The surface this nanobody covers is mostly helical, with short stretches of loop, and it mixes hydrophobic side chains with charged ones. It belongs to an HTH cro/C1-type domain-containing protein. Every structure and binding effect described here is predicted by computation, not measured.

Target sequence: MIHCKLSSLMGDRKILKLSDVANATGINRNTLTSMYYDRAVRIELPVADKLCKFFNCSMNELFEYSDEENDTESA

Starting nanobody: EVQLVESGGGLVQAGGSLRLFCAASGFTSNDYSDAWLRQAPGKRREWVADINIYGFPFYADSVKDRFTISRDNAKNTVSLQMNSLKPEDTAIYFCARGRIGRILWRDLRLSDVDYWGQGTQVTVSS

A model of the two together, with the target as the first chain:
């Protein structure tokens, strides 16, 4: 499963508001909100590029692949 | 030849202010993340602040609300305004540039820094 790590990056960088990310990058706030909650089902490559540049991170830090059959809501 | 050269360091009394400058020369673009780090005697080099390619600043907790990083792309300079200085801010301050996607300024990995300045001494007397 692929997980979006936007919320973790914001926490690690102490960015409290999605609006700060949106204003700096020009990314639509609804897009950022869906990524923040790990609910995005599609990501445009320019959006990923802007976020990696904003956080100075790699794609591996923005998205995580995990091989988990029961991670999704099994608890 | 590419270079980063710090200036503006010196001796200042506690509660005072100082402004550091980092002049970048020989670079053909500003596609870097720029940072200030510092090293106190007997301590590891620590991240102080960085500024991303969008101009958004990030700060260590110890300097937040006292220090301001800014970048002037027209002059190829990065500056650090340091207010309300404390004796524990005494250190050699380095500017650095790092590649996007490989540099984690908070968890500094020295091998991921593309360019370092020579450092400038800041001494805060009590």

Residues are numbered sequentially along each chain, not by an antibody scheme. Each candidate is built on and compared with the parent sequence, meaning the best design so far.

N52F changes a CDR2 asparagine that rests against target F54 and hydrogen-bonds to its backbone. The candidate underperforms badly in silico, and no reliable pose emerges. Phenylalanine cannot make that hydrogen bond, and its ring is probably too large for the space.

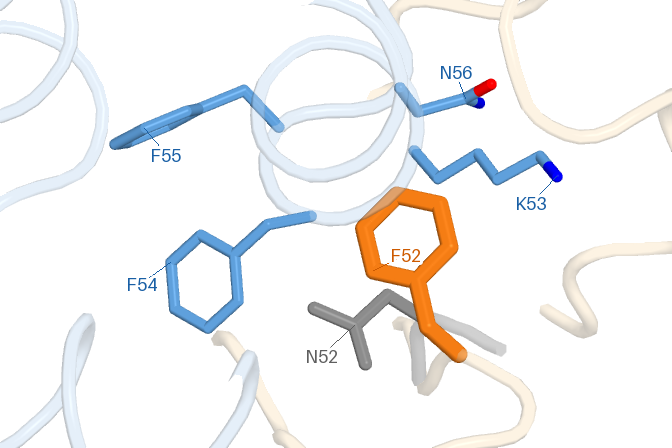
N52F laid onto the parent's pose near target K53, F54, F55 and N56, with the old side chain gray, the new one orange and target residues blue. Throughout, dashed lines are the polar contacts of just the one model drawn; the text counts only contacts that most of the models share.

L104N/S111D alters two CDR3 residues: L104 grazes target R13, N56 and E61, while S111 has no lasting contact. The result is level with the parent sequence, which is kept. N104 hydrogen-bonds to target E61 and binder D50 to target N56, while binder R106 gains contact with target R13 but loses its bond to the backbone of target D12. These small exchanges may cancel out.

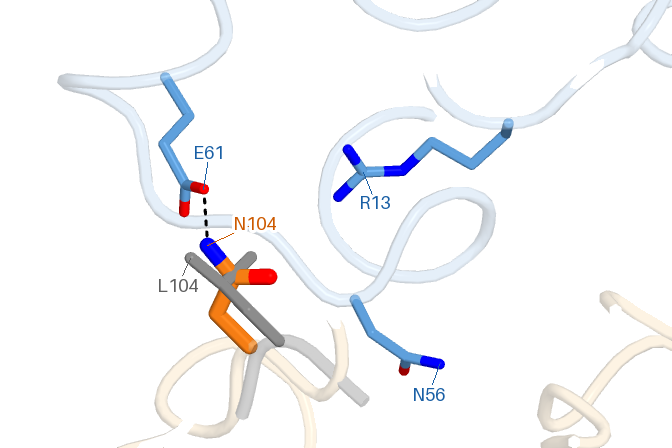
L104N beside target R13, N56 and E61.

I53F/F56W enlarges two CDR2 side chains. I53 lies against target K53, and F56 covers target I15, D20 and F54. In silico the pair makes little difference and is not carried forward. Both new rings keep the same partners, suggesting room for extra bulk but little to gain from it.

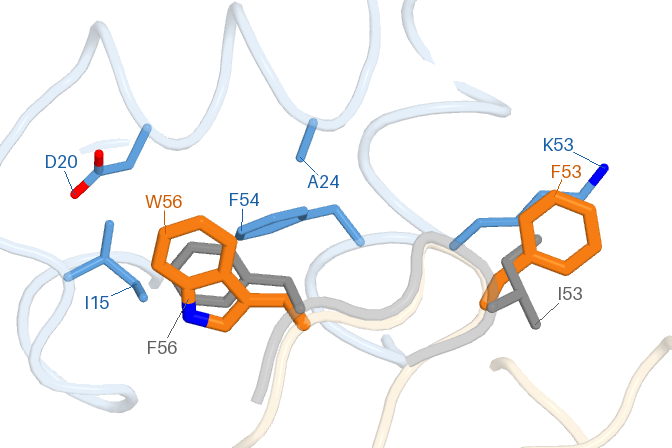
I53F and F56W with target I15, D20, A24, K53 and F54.

Y54E/I103L involves both CDR2 and CDR3. Binder Y54 sits among target A24, T25, K50, K53 and F54, and the backbone of I103 hydrogen-bonds to target N56. This candidate falls far below the parent sequence and cannot be placed with confidence. I suspect the glutamate, which despite the nearby lysines is a poor substitute for a broadly packed ring, but the two changes cannot be separated here.

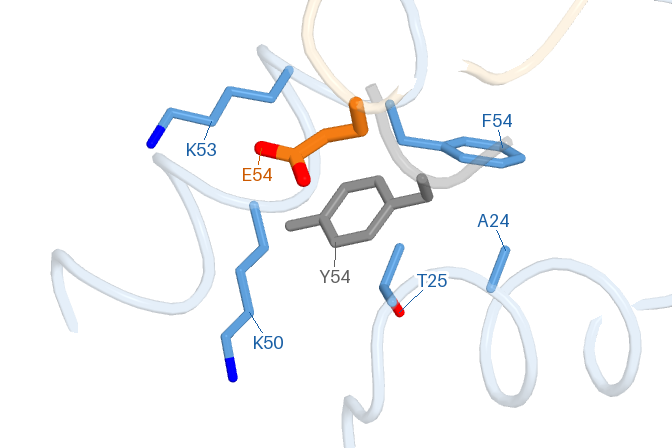
Y54E among target A24, T25, K50, K53 and F54.

N52E puts an acid in place of the asparagine that bonds to the backbone of target F54. It underperforms by a wide margin in silico, with no dependable pose. Glutamate is longer and cannot donate a hydrogen bond when charged. Taken with the phenylalanine result, this suggests that the position needs a compact donor.

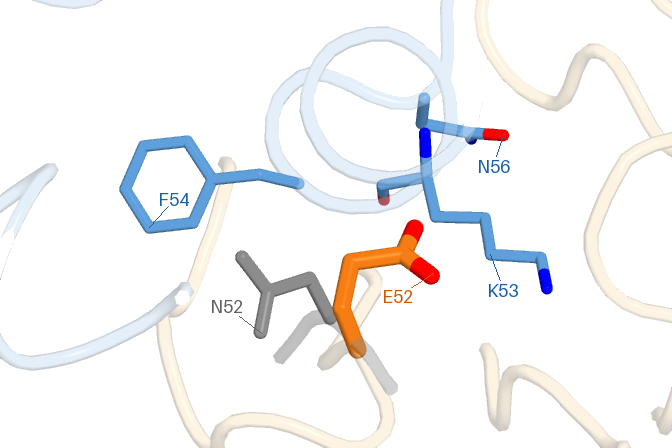
N52E near target K53, F54 and N56.

F56M swaps the CDR2 ring over target I15, D20 and F54 for a flexible hydrophobic chain. The prediction is much poorer, and the binding geometry becomes uncertain. Since tryptophan is tolerated here, a flat, rigid face seems to matter more than hydrophobicity alone.

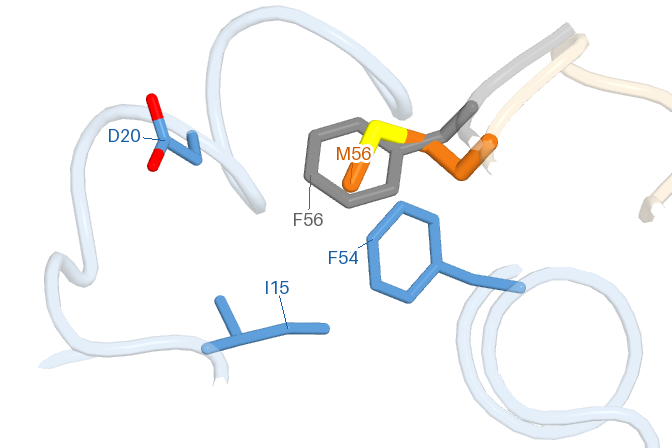
F56M with target I15, D20 and F54.

F56H/R106M puts a smaller ring on that same patch and replaces the CDR3 arginine that touches target D12 and bonds to its backbone. The candidate roughly matches the parent sequence, so neither change is retained. H56 keeps target I15 and F54 but not D20, M106 lies along target D12 and R13, and binder D50 gains a hydrogen bond to target N56. This fits a preference for aromatic rings at binder position 56, and the arginine's charge appears dispensable in this setting.

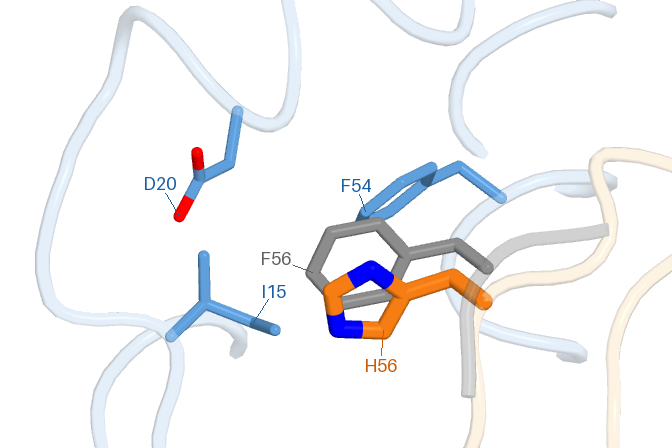
F56H with target I15, D20 and F54.

Y54F removes the hydroxyl from the tyrosine that contacts target A24, T25, K50, K53 and F54. The computed effect is negligible, and tyrosine stays. The phenylalanine keeps all those partners except K50, so the ring probably does most of the work.

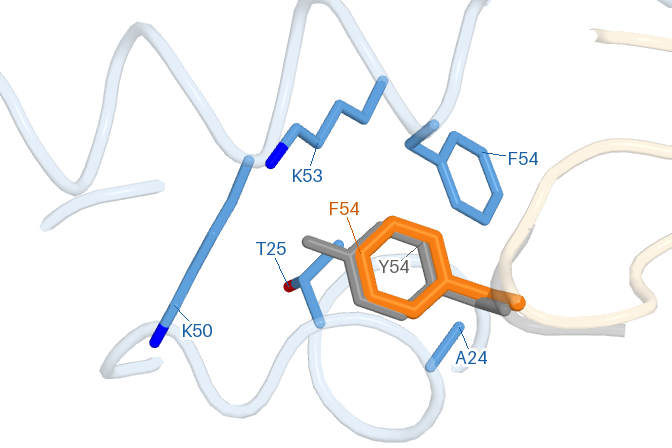
Y54F among target A24, T25, K50, K53 and F54.

I100P changes a CDR3 isoleucine that leans on target K53. It strongly outperforms the parent sequence in silico and takes its place. Proline still meets K53, and the differences appear further along the loop: L104 now packs against target C57, W105 against target N56, and R106 against target R13, though R106 loses its bond to the backbone of target D12. Proline restricts backbone rotation, so it may hold CDR3 in a shape that fits this surface.

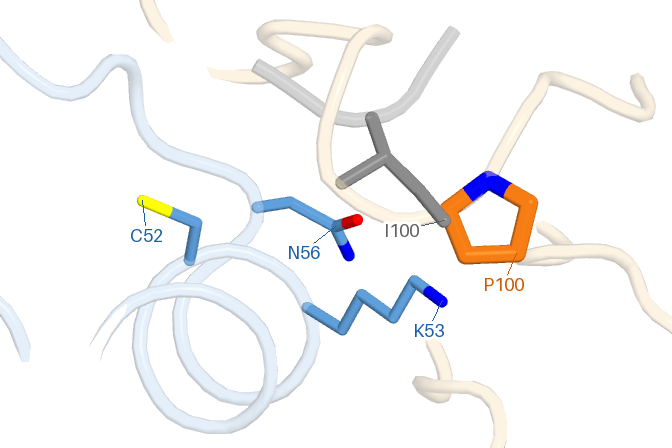
I100P beside target C52, K53 and N56.

G98F/I103A adds bulk at one CDR3 position and trims another. G98 has no steady partner, and I103 by now only brushes target N56. The pair outperforms in silico, and both changes join P100 in the parent sequence. F98 packs against target N56, while A103 lightly touches target N56 and E61. Binder D50 gains a salt bridge to target R13 and a hydrogen bond to target N56, and W105 reaches target D12. Binder L104 leaves target C57, and R106 loses contact with target R13, separating two positive charges. Better packing and charge pairing could both contribute, but neither change can take the credit alone.

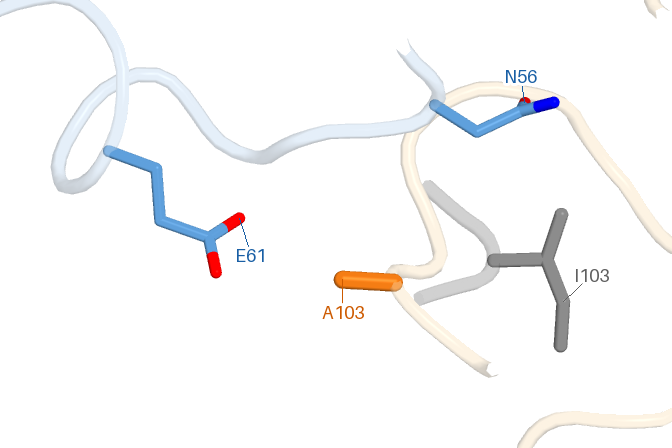
I103A near target N56 and E61, with the previous binder laid onto the new pose.

F58W enlarges the CDR2 ring that spans target R13, I15 and F54. The candidate underperforms sharply in silico. Tryptophan retains only R13, and binder D50 loses its bond to target N56. The larger ring apparently cannot settle against the hydrophobic part of this patch.

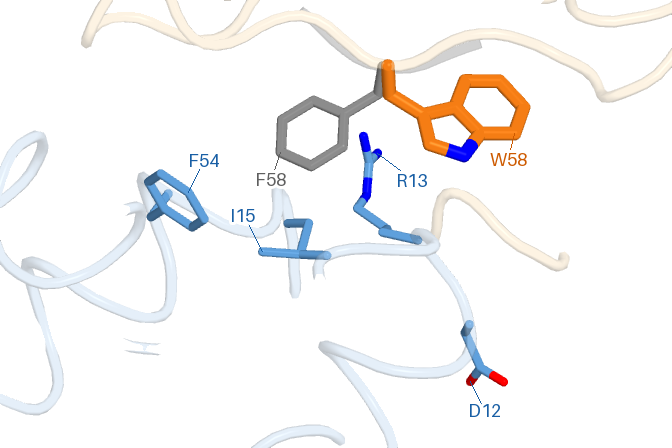
F58W with target D12, R13, I15 and F54.

Y54H replaces the tyrosine that, in the current parent sequence, rests on target A24, T25, K53 and F54. A large predicted loss follows, with no trustworthy pose. Because phenylalanine is tolerated here, the likely requirement is a ring larger and less polar than histidine.

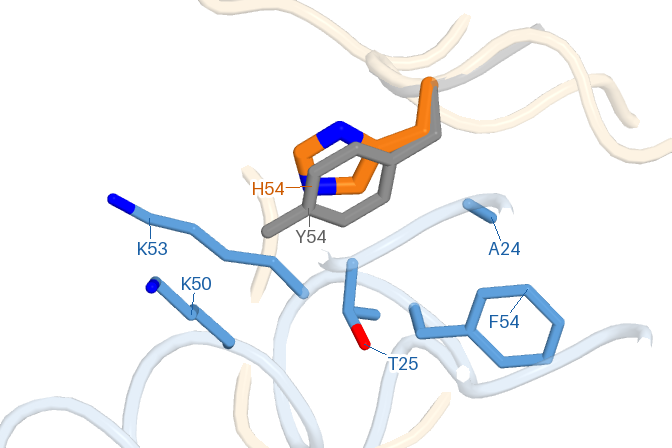
Y54H laid onto the parent's pose among target A24, T25, K50, K53 and F54.

F58Q exchanges the ring on target R13, I15 and F54 for a polar amide. In silico it ranks far beneath the parent sequence. Glutamine touches R13 and hydrogen-bonds to its backbone but gives up the other two partners, and binder D50 loses its links to target R13 and N56. As with tryptophan, lost hydrophobic contact is the probable cost, and a new hydrogen bond does not repay it.

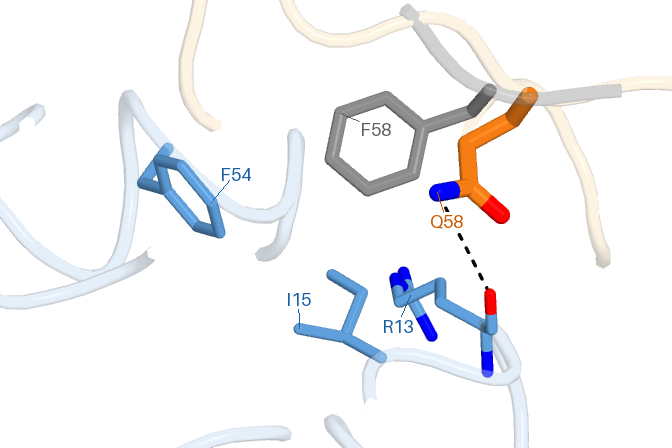
F58Q with target R13, I15 and F54.

W105E changes a CDR3 tryptophan that now lies across target L9, D12 and R13 and hydrogen-bonds to the backbone of target F55 and N56. This candidate underperforms heavily in silico. The glutamate finds no stable contact, and the bond from binder D50 to target N56 disappears. A small acid presumably cannot replace the indole's broad surface, and target D12 may repel it.

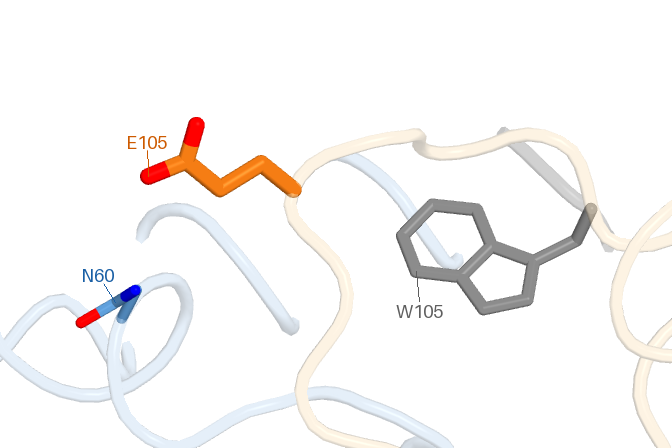
W105E with target N60, the previous binder laid onto the new pose.

S33N/G101S changes two residues that hydrogen-bond to target N56: S33 from CDR1, and G101 through its backbone from CDR3. The computed outcome is far worse than for the parent sequence. N33 keeps its bond, but S101 only skims target N56 and C57, and binder D50 also loses its bond to N56. Glycine may allow a close approach that serine hinders, although the larger residue at binder position 33 could share the blame.

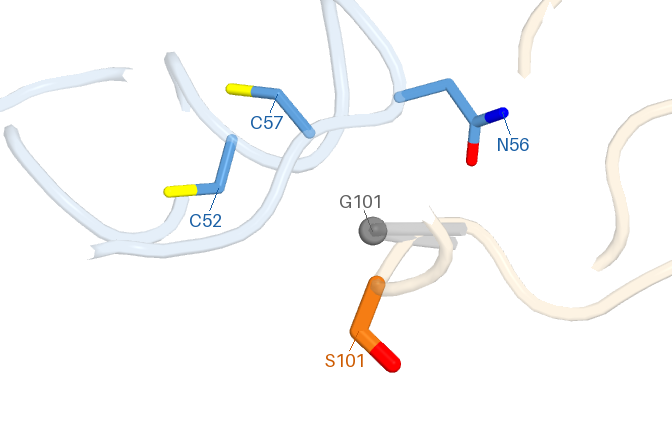
G101S beside target C52, N56 and C57.

I53V shortens the CDR2 side chain on target K53 by one carbon. It outperforms the parent sequence in silico and is adopted. Valine still touches K53, and binder D50 loses its hydrogen bond to target N56, so the contacts do not explain the gain.

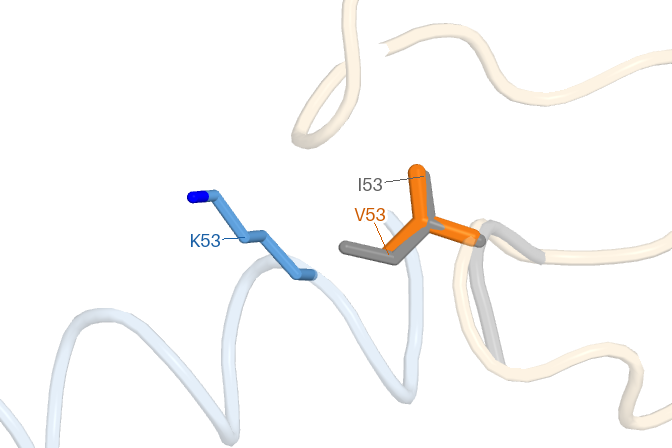
I53V against target K53.

The best design overall carries I53V/G98F/I100P/I103A. It far outperforms the starting nanobody in silico, and its interface is predicted with confidence.

Final nanobody: EVQLVESGGGLVQAGGSLRLFCAASGFTSNDYSDAWLRQAPGKRREWVADINVYGFPFYADSVKDRFTISRDNAKNTVSLQMNSLKPEDTAIYFCARFRPGRALWRDLRLSDVDYWGQGTQVTVSS

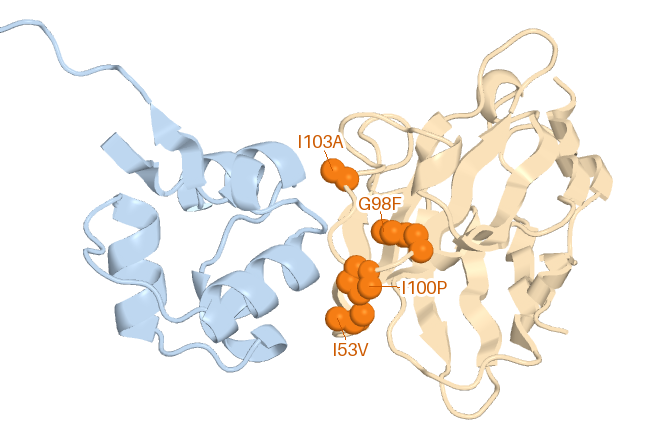
The whole final complex, with the target pale blue, the binder pale orange and side chains that differ from the start as orange spheres.

Against this target, the predictions favor a CDR2 that surrounds target F54 with aromatic rings, each with its own tolerance. Binder position 54 takes tyrosine or phenylalanine, and position 58 prefers phenylalanine. Position 56 takes phenylalanine and, in the combinations tried, tryptophan or histidine. Beside them, N52 supplies a hydrogen bond to the target backbone, and valine is preferred at binder position 53.

In CDR3, the models favor proline at 100, the F98/A103 pair, and tryptophan at 105 over target L9, D12 and R13. Small residues at binder positions 33 and 101 hydrogen-bond to target N56. Salt bridges complete the modelled interface, joining binder D50 to target R13, framework D61 to target K14, and binder R106 to target D12 and E61, though none is tested on its own.

The changes to avoid in the binder, by these predictions, are a bulky or acidic residue at 52, a polar replacement for the ring at 54, loss of the ring at 56, a larger or polar side chain at 58, an acid at 105, and enlargement of 33 and 101 together.